Student: The target is large ribosomal subunit protein uL30 from Clostridia: MAETKKPAAKKPAAKKPAVKKAASLTIKLTRSLSGRSEKQIATAQSLGLKKIGDVTVQPDNAQTNGKIAKISHMVLVTKA

The starting nanobody, numbered sequentially, is: QVQLQESGGGSVQAGGSLKLSCAASGRIDFFLEMGWFRQAPGQDREFVATIILSSVTKYADSVKGRFTISRDNAKNTGYLQMNSLKPEDTAVYYCAAALRGAGPDEEGYDYWGQGTQVTVSS

Modelled complex:
Amino acid sequence: MAETKKPAAKKPAAKKPAVKKAASLTIKLTRSLSGRSEKQIATAQSLGLKKIGDVTVQPDNAQTNGKIAKISHMVLVTKA
Amino acid sequence: QVQLQESGGGSVQAGGSLKLSCAASGRIDFFLEMGWFRQAPGQDREFVATIILSSVTKYADSVKGRFTISRDNAKNTGYLQMNSLKPEDTAVYYCAAALRGAGPDEEGYDYWGQGTQVTVSS
Repeated sequence: MAETKKPAAKKPAAKKPAVKKAASLTIKLTRSLSGRSEKQIATAQSLGLKKIGDVTVQPDNAQTNGKIAKISHMVLVTKA
Repeated sequence: QVQLQESGGGSVQAGGSLKLSCAASGRIDFFLEMGWFRQAPGQDREFVATIILSSVTKYADSVKGRFTISRDNAKNTGYLQMNSLKPEDTAVYYCAAALRGAGPDEEGYDYWGQGTQVTVSS
């Protein structure tokens, strides 16, 4: 009878997924939306920015980067 | 209190490549935009490339397709990869950074480096 040792010496696969924490951005509206284009106003509002002093925290990804670029002259951005 | 320091300049033959780096030091907040400008002798300083955050870029037409701007926001470092260099690319290259969007307008940049010489011989 052949002795079959199936190697069960797999390392414990208790590794968590290697999830890099996405960088976050703190975005502050520092200039008024008054007199800006409808697209700029909608972009600011989609980020949660309506009036001077509003602050939002958003992930640092391509969608957020594109929104910030459209209103880049009206915001200050820092890492969260 | 913020200092920008360029590196990677030098001399190269036409068709060659160089990669410029710009490191920020001092008491540093996050820059929304980093850009590269250049000035050849007897010329006004001209826009080369700019990047908002890590992905929204703009290039001067004269370098589009040959130069690539990038940045590492974790290190507050910007880069300019320059390929297929031509003698007309010879200039002092300046790194610039802005807390707000500035685009190609040099007056919109809050901080400037001292410049690094790039010389391209035929």

Tutor: Nothing here is measured in a lab; the structures and the effect of every mutation are computed predictions.

Student: Does mutating the binder's leucine 53 to glycine improve its affinity?

Tutor: No, predicted affinity drops. Leu53, in CDR2, rests against the target's Leu25, Asn65 and Ile68, where a strand meets a helix. Glycine has no side chain to cover that largely hydrophobic patch, which may be why this candidate has no reliable binding pose.

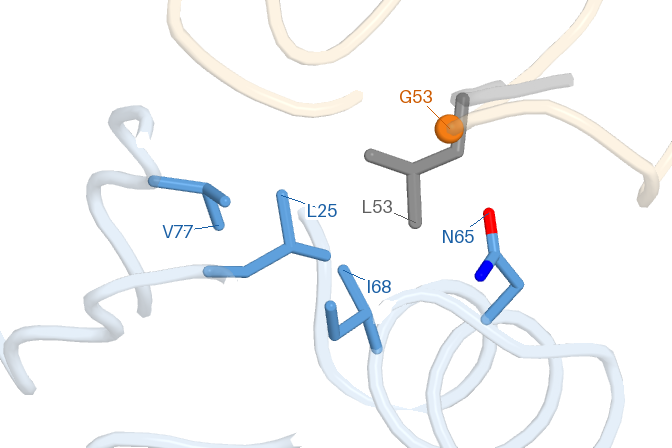
Leucine 53 to glycine near target Leu25, Asn65 and Ile68, with old side chains gray, new ones orange and target residues blue. Dashes in these pictures mark polar contacts in a single prediction; the discussion ignores those that don't recur across predictions.

Student: Would ordering serine 55 to phenylalanine, arginine 100 to glutamine and proline 104 to aspartate give me a better binder?

Tutor: Yes, a better one is predicted, and this candidate becomes the current lead. In CDR2, Ser55 hydrogen-bonds to target Asn65. Phe55 lies against target Asn61, Ala62 and Asn65, and both it and the binder's Ser54 make backbone hydrogen bonds to Asn65.

In CDR3, Arg100 bonds to target Thr30 and touches Leu76, but sits near the like-charged Arg31. Neutral Gln100 bonds to the target's Val75 backbone instead. Position 104 has no steady contact either way. Added packing and relief of repulsion are both plausible causes, but no single mutation can take the credit.

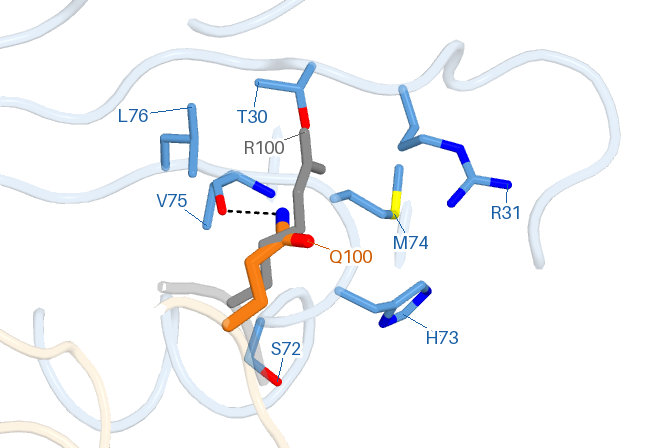
Arginine 100 to glutamine near target Thr30, Arg31, Val75 and Leu76.

Student: Would you expect phenylalanine 30 to leucine with leucine 32 to glutamine to loosen the hold?

Tutor: Yes, the modelled hold loosens. In CDR1, Phe30 lies along the target strand at Val77, Thr78 and Lys79, while Leu32 meets Ser72 and Val77. The candidate has no dependable pose, perhaps because a smaller side chain and a polar one cover Val77 poorly.

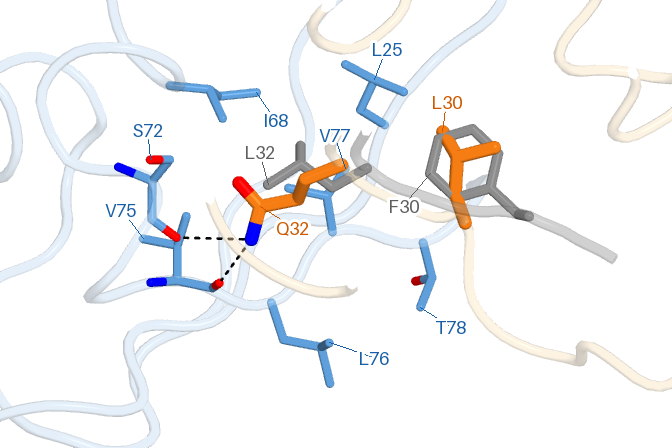
Leucine 32 to glutamine and phenylalanine 30 to leucine near target Ser72, Val77 and Thr78.

Student: Does affinity improve with leucine 32 to histidine, phenylalanine 55 to tyrosine and valine 56 to tyrosine?

Tutor: No, computed affinity falls. Val56, in CDR2, sits against Asn65 and Ala69 on the target helix. Tyrosine may crowd that spot, while histidine puts polarity where Leu32 meets target Val77. The pose is too uncertain to separate these effects from that of the hydroxyl added at 55.

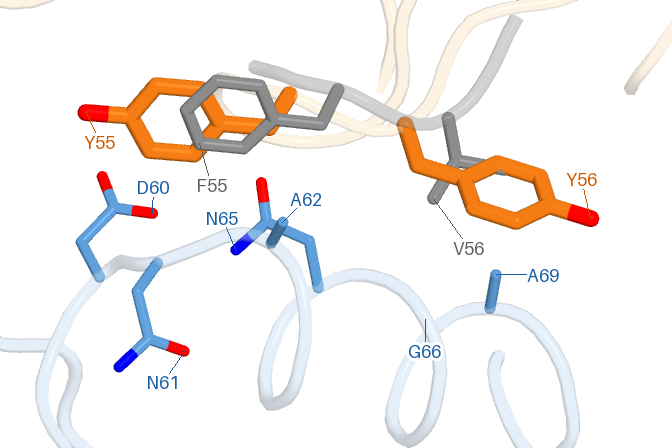
Phenylalanine 55 to tyrosine and valine 56 to tyrosine near target Asn61, Asn65 and Ala69.

Student: Would phenylalanine 30 to glutamine with glutamine 100 to histidine make a better binder?

Tutor: No, a worse one is predicted, with no trustworthy pose. Glutamine lacks the ring that Phe30 lays on the target strand, and a stiffer histidine may miss Gln100's bond to the target's Val75 backbone.

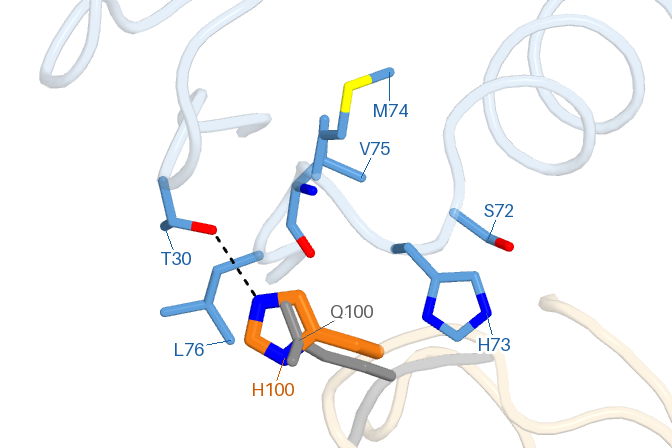
Glutamine 100 to histidine near target Thr30, Val75 and Leu76.

Student: Do aspartate 29 to glutamate, phenylalanine 30 to aspartate and glutamine 100 to serine loosen the hold?

Tutor: Yes, the predicted hold loosens greatly, and the pose is unresolved. Asp29, in CDR1, has no steady contact to lose. More likely, burying a charge at 30 against target Val77 is costly, or serine at 100 is too short to reach target Val75.

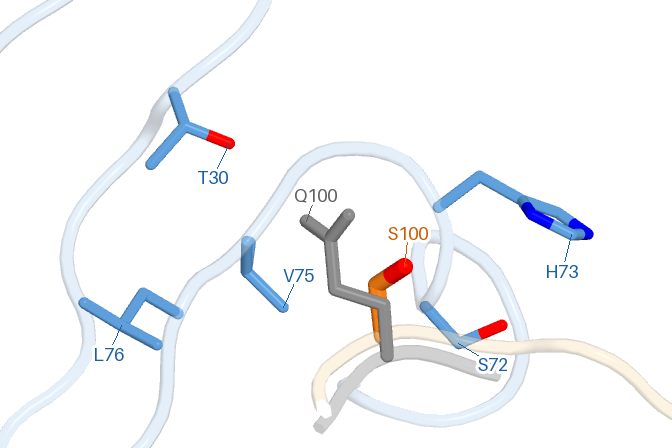
Glutamine 100 to serine near target Thr30, Val75 and Leu76.

Student: Can you tell me whether leucine 53 to glutamine with phenylalanine 55 to arginine improves affinity?

Tutor: It doesn't; predicted affinity drops sharply. Leu53 covers target Leu25 and Ile68, and Phe55 covers the start of the target helix. Long polar replacements give up water at a cost, which may explain why no convincing pose emerges.

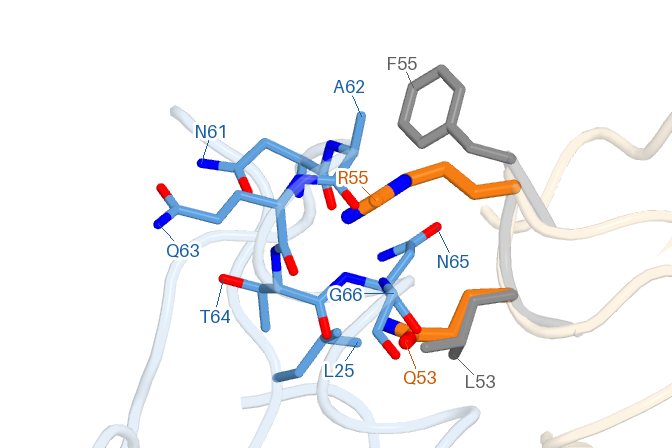
Leucine 53 to glutamine and phenylalanine 55 to arginine, laid onto the earlier design's pose, near target Leu25, Ala62 and Asn65.

Student: Would I get a better binder from phenylalanine 30 to valine with leucine 32 to phenylalanine?

Tutor: No, a much worse one is expected. Both positions stay hydrophobic, yet the pose becomes unreliable. Shape probably matters too: valine cannot span target Val77 to Lys79 as Phe30 does, and a ring at 32 may crowd target Ser72.

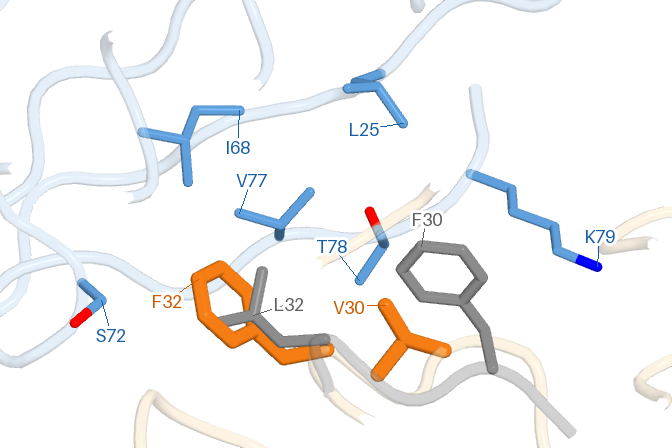
Leucine 32 to phenylalanine and phenylalanine 30 to valine near target Ser72, Val77 and Lys79.

Student: Would threonine 57 to alanine with aspartate 105 to arginine loosen the hold?

Tutor: No, the predicted hold tightens, and this candidate becomes the current lead. Neither position 57 in CDR2 nor 105 in CDR3 touches the target steadily, before or after, so the contacts don't explain the gain.

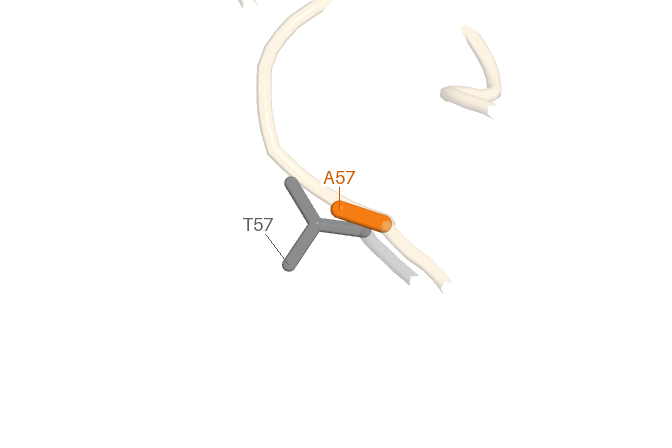
Threonine 57 to alanine, with no target residue close enough to be drawn.

Student: Is affinity improved by phenylalanine 55 to asparagine, leucine 99 to phenylalanine and glycine 101 to leucine?

Tutor: No, modelled affinity falls steeply, leaving no credible pose. In CDR3, Leu99 only grazes target Val75 and Leu76, while Gly101 bonds backbone to backbone with target Ser72. Added bulk could block that close approach, though losing the Phe55 ring might also be responsible.

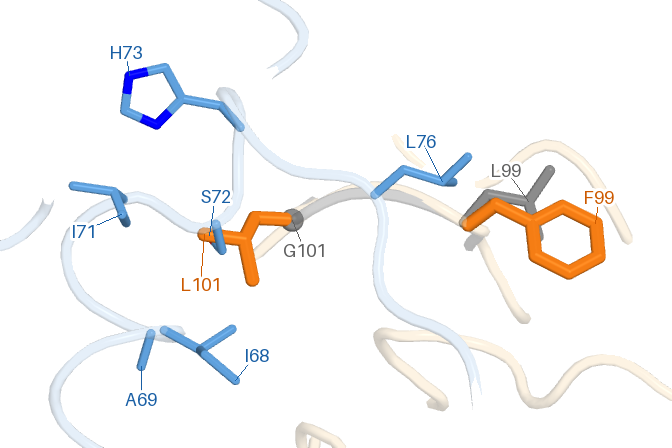
Glycine 101 to leucine and leucine 99 to phenylalanine, laid onto the earlier design's pose, near target Ser72, His73 and Leu76.

Student: Would ordering phenylalanine 30 to lysine with phenylalanine 55 to glutamine give me a better binder?

Tutor: No, the prediction is a far worse binder with no settled pose. The rings covering the target's strand and helix both go, and lysine at 30 may also repel target Lys79.

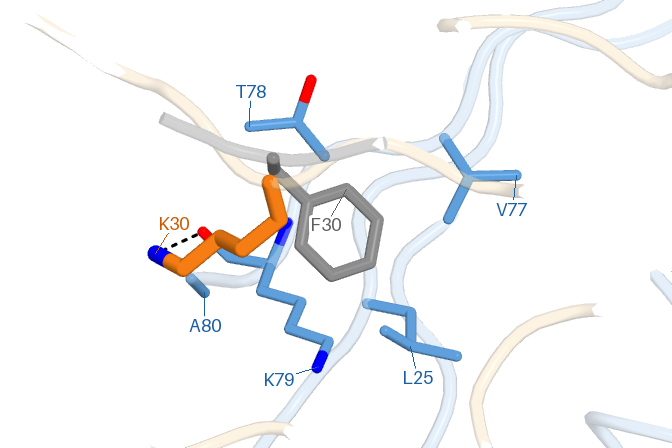
Phenylalanine 30 to lysine near target Val77, Thr78 and Lys79.

Student: Should I expect phenylalanine 55 to threonine with valine 56 to glycine to loosen the hold?

Tutor: Yes, the computed hold loosens. Where Phe55 covers target Asn61, Ala62 and Asn65, threonine just brushes Asn65 and Gly66. Gly56 loses valine's contacts with target Asn65 and Ala69. The backbone hydrogen bond between the binder's framework Asn73 and target Lys79 also disappears, suggesting that stripping CDR2 shifts the binder more widely.

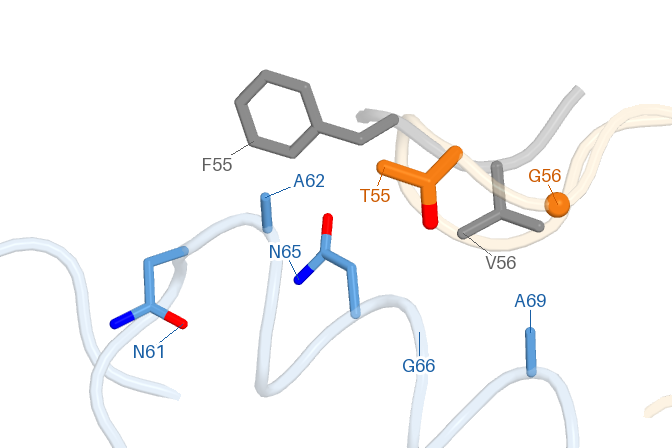
Phenylalanine 55 to threonine and valine 56 to glycine near target Asn65, Gly66 and Ala69.

Student: Does affinity improve with phenylalanine 55 to aspartate, valine 56 to asparagine and glycine 101 to histidine?

Tutor: No, predicted affinity drops a long way, and the pose is uncertain. Polar groups replace the nonpolar pair around target Asn65, and histidine may obstruct Gly101's backbone bond to target Ser72. Any of the three could contribute.

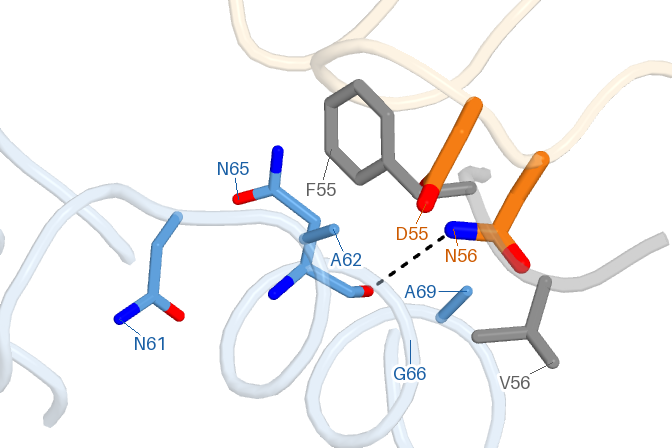
Phenylalanine 55 to aspartate and valine 56 to asparagine near target Ala62, Asn65 and Ala69.

Student: Would phenylalanine 55 to valine, by itself, make a better binder?

Tutor: No, a worse one is predicted. Val55 loses the ring's contacts with target Asn61, Ala62 and Asn65, and only skims Ala69. Its neighbors suffer too: Leu53 leaves target Leu25, Ser54 loses its backbone bond to target Asn65, and Val56 no longer touches Asn65. This isolated mutation suggests that hydrophobicity is not enough at 55, and that the broad ring helps seat the whole loop.

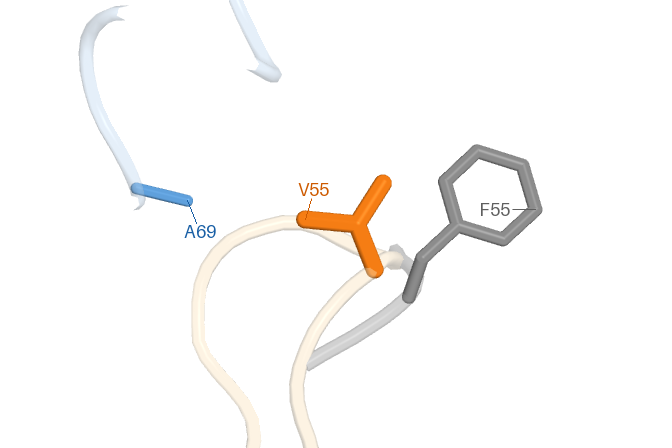
Phenylalanine 55 to valine near target Ala69, with the old binder laid onto the new pose.

Student: Would serine 54 to glutamine loosen the hold?

Tutor: No, the predicted hold is about the same. Gln54 keeps serine's backbone bond to target Asn65 and adds a hydrogen bond to target Asp60. Such a bond may do little more than replace one to water. The current lead keeps serine.

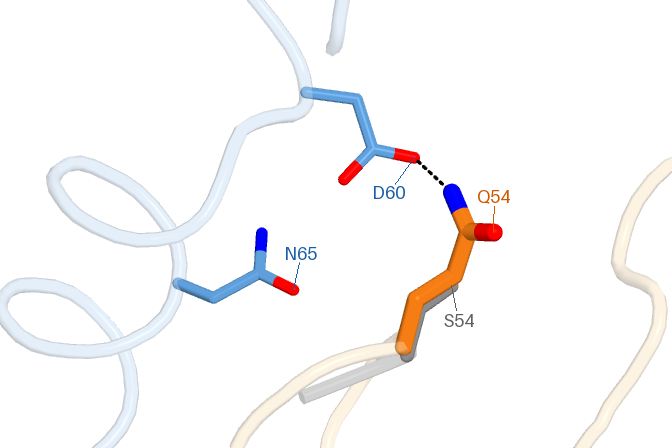
Serine 54 to glutamine near target Asp60 and Asn65.

Student: Do leucine 53 to arginine and phenylalanine 55 to lysine improve affinity?

Tutor: No, computed affinity drops heavily, and no reliable pose remains. Target Asp60 is nearby, but any attraction probably cannot repay putting a charge against target Leu25 and Ile68 while giving up Phe55's packing.

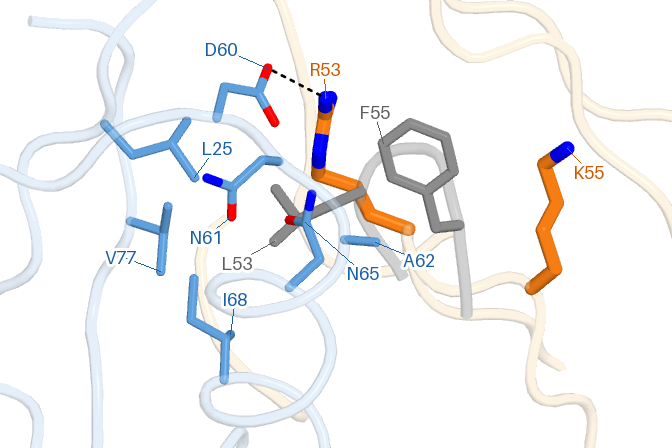
Leucine 53 to arginine and phenylalanine 55 to lysine near target Leu25, Asp60 and Ile68.

Student: Would ordering leucine 53 to valine give me a better binder?

Tutor: Yes, a much better one is predicted, and it becomes the current lead. Val53 keeps leucine's contacts with target Leu25, Asn65 and Ile68. In addition, Ser54 now hydrogen-bonds to target Asp60, and Phe55 rests against that same residue. The shorter side chain may let CDR2 settle closer while still covering the patch, which glycine cannot do.

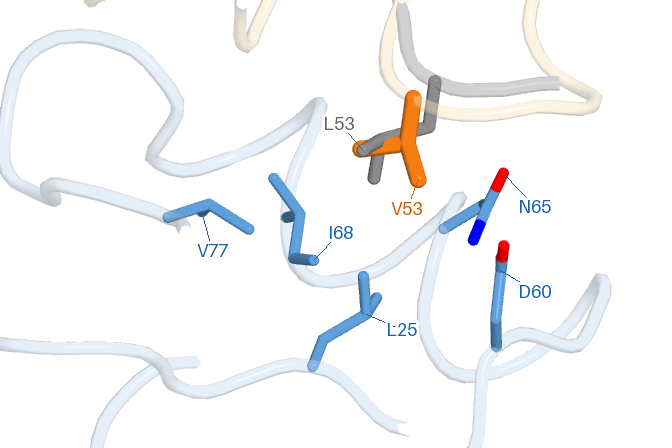
Leucine 53 to valine near target Leu25, Asp60, Asn65 and Ile68.

Student: Would you expect valine 56 to serine to loosen the hold?

Tutor: Yes, the modelled hold loosens. Ser56 still touches target Asn65 but loses Ala69. Valine's branched, nonpolar side chain seems to bridge those neighboring helical turns better than a small hydroxyl does.

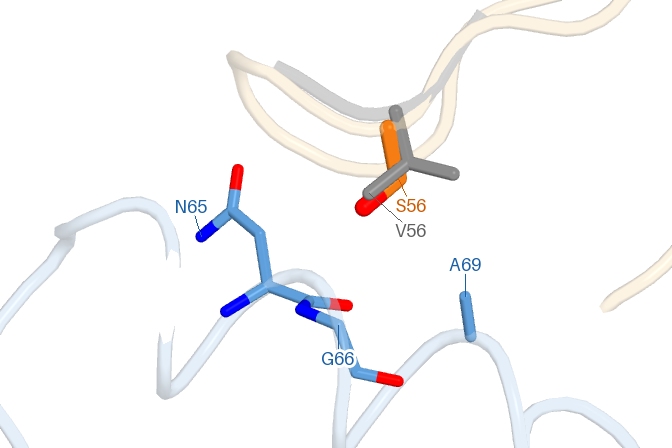
Valine 56 to serine near target Asn65, Gly66 and Ala69.

Student: Which candidate is best overall?

Tutor: The one that adds leucine 53 to valine, predicted to be far better than the start and to have a well-defined interface. It also carries Phe55, Ala57, Gln100, Asp104 and Arg105.

Its sequence is: QVQLQESGGGSVQAGGSLKLSCAASGRIDFFLEMGWFRQAPGQDREFVATIIVSFVAKYADSVKGRFTISRDNAKNTGYLQMNSLKPEDTAVYYCAAALQGAGDREEGYDYWGQGTQVTVSS

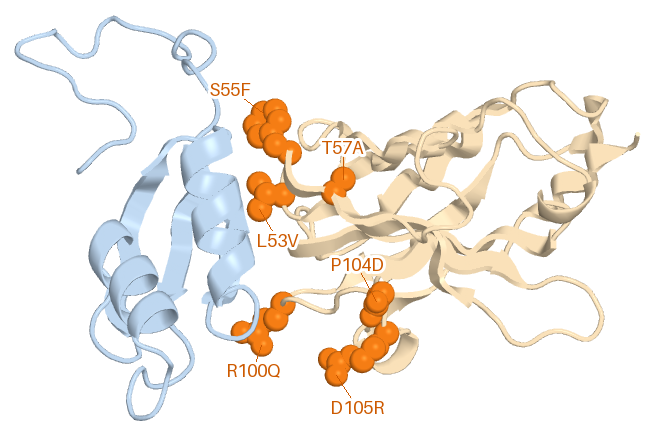
The final complex, with the target pale blue, the binder pale orange and side chains that differ from the start as orange spheres.

Student: What does this target want from a binder?

Tutor: The predictions favor closely fitted nonpolar side chains in CDR2, where single mutations give the clearest evidence. That means compact Val53 against target Leu25 and Ile68, a broad Phe55 ring over target Asp60, Asn61, Ala62 and Asn65, and Val56 reaching target Ala69. Position 54 accepts serine or glutamine, both keeping the backbone bond to target Asn65.

In CDR1, they favor Phe30 along the target strand and Leu32 beside target Ser72 and Val77. In CDR3, they favor neutral Gln100, which in the best design bonds to target Thr30 and the Val75 backbone, and Gly101 backbone to backbone with target Ser72. These preferences are less certain, since those positions only change in combination with others.

The predictions argue against charged or polar replacements at the packing positions, against shrinking either phenylalanine or cutting 53 back to glycine, and against added bulk at 32, 56 or 101.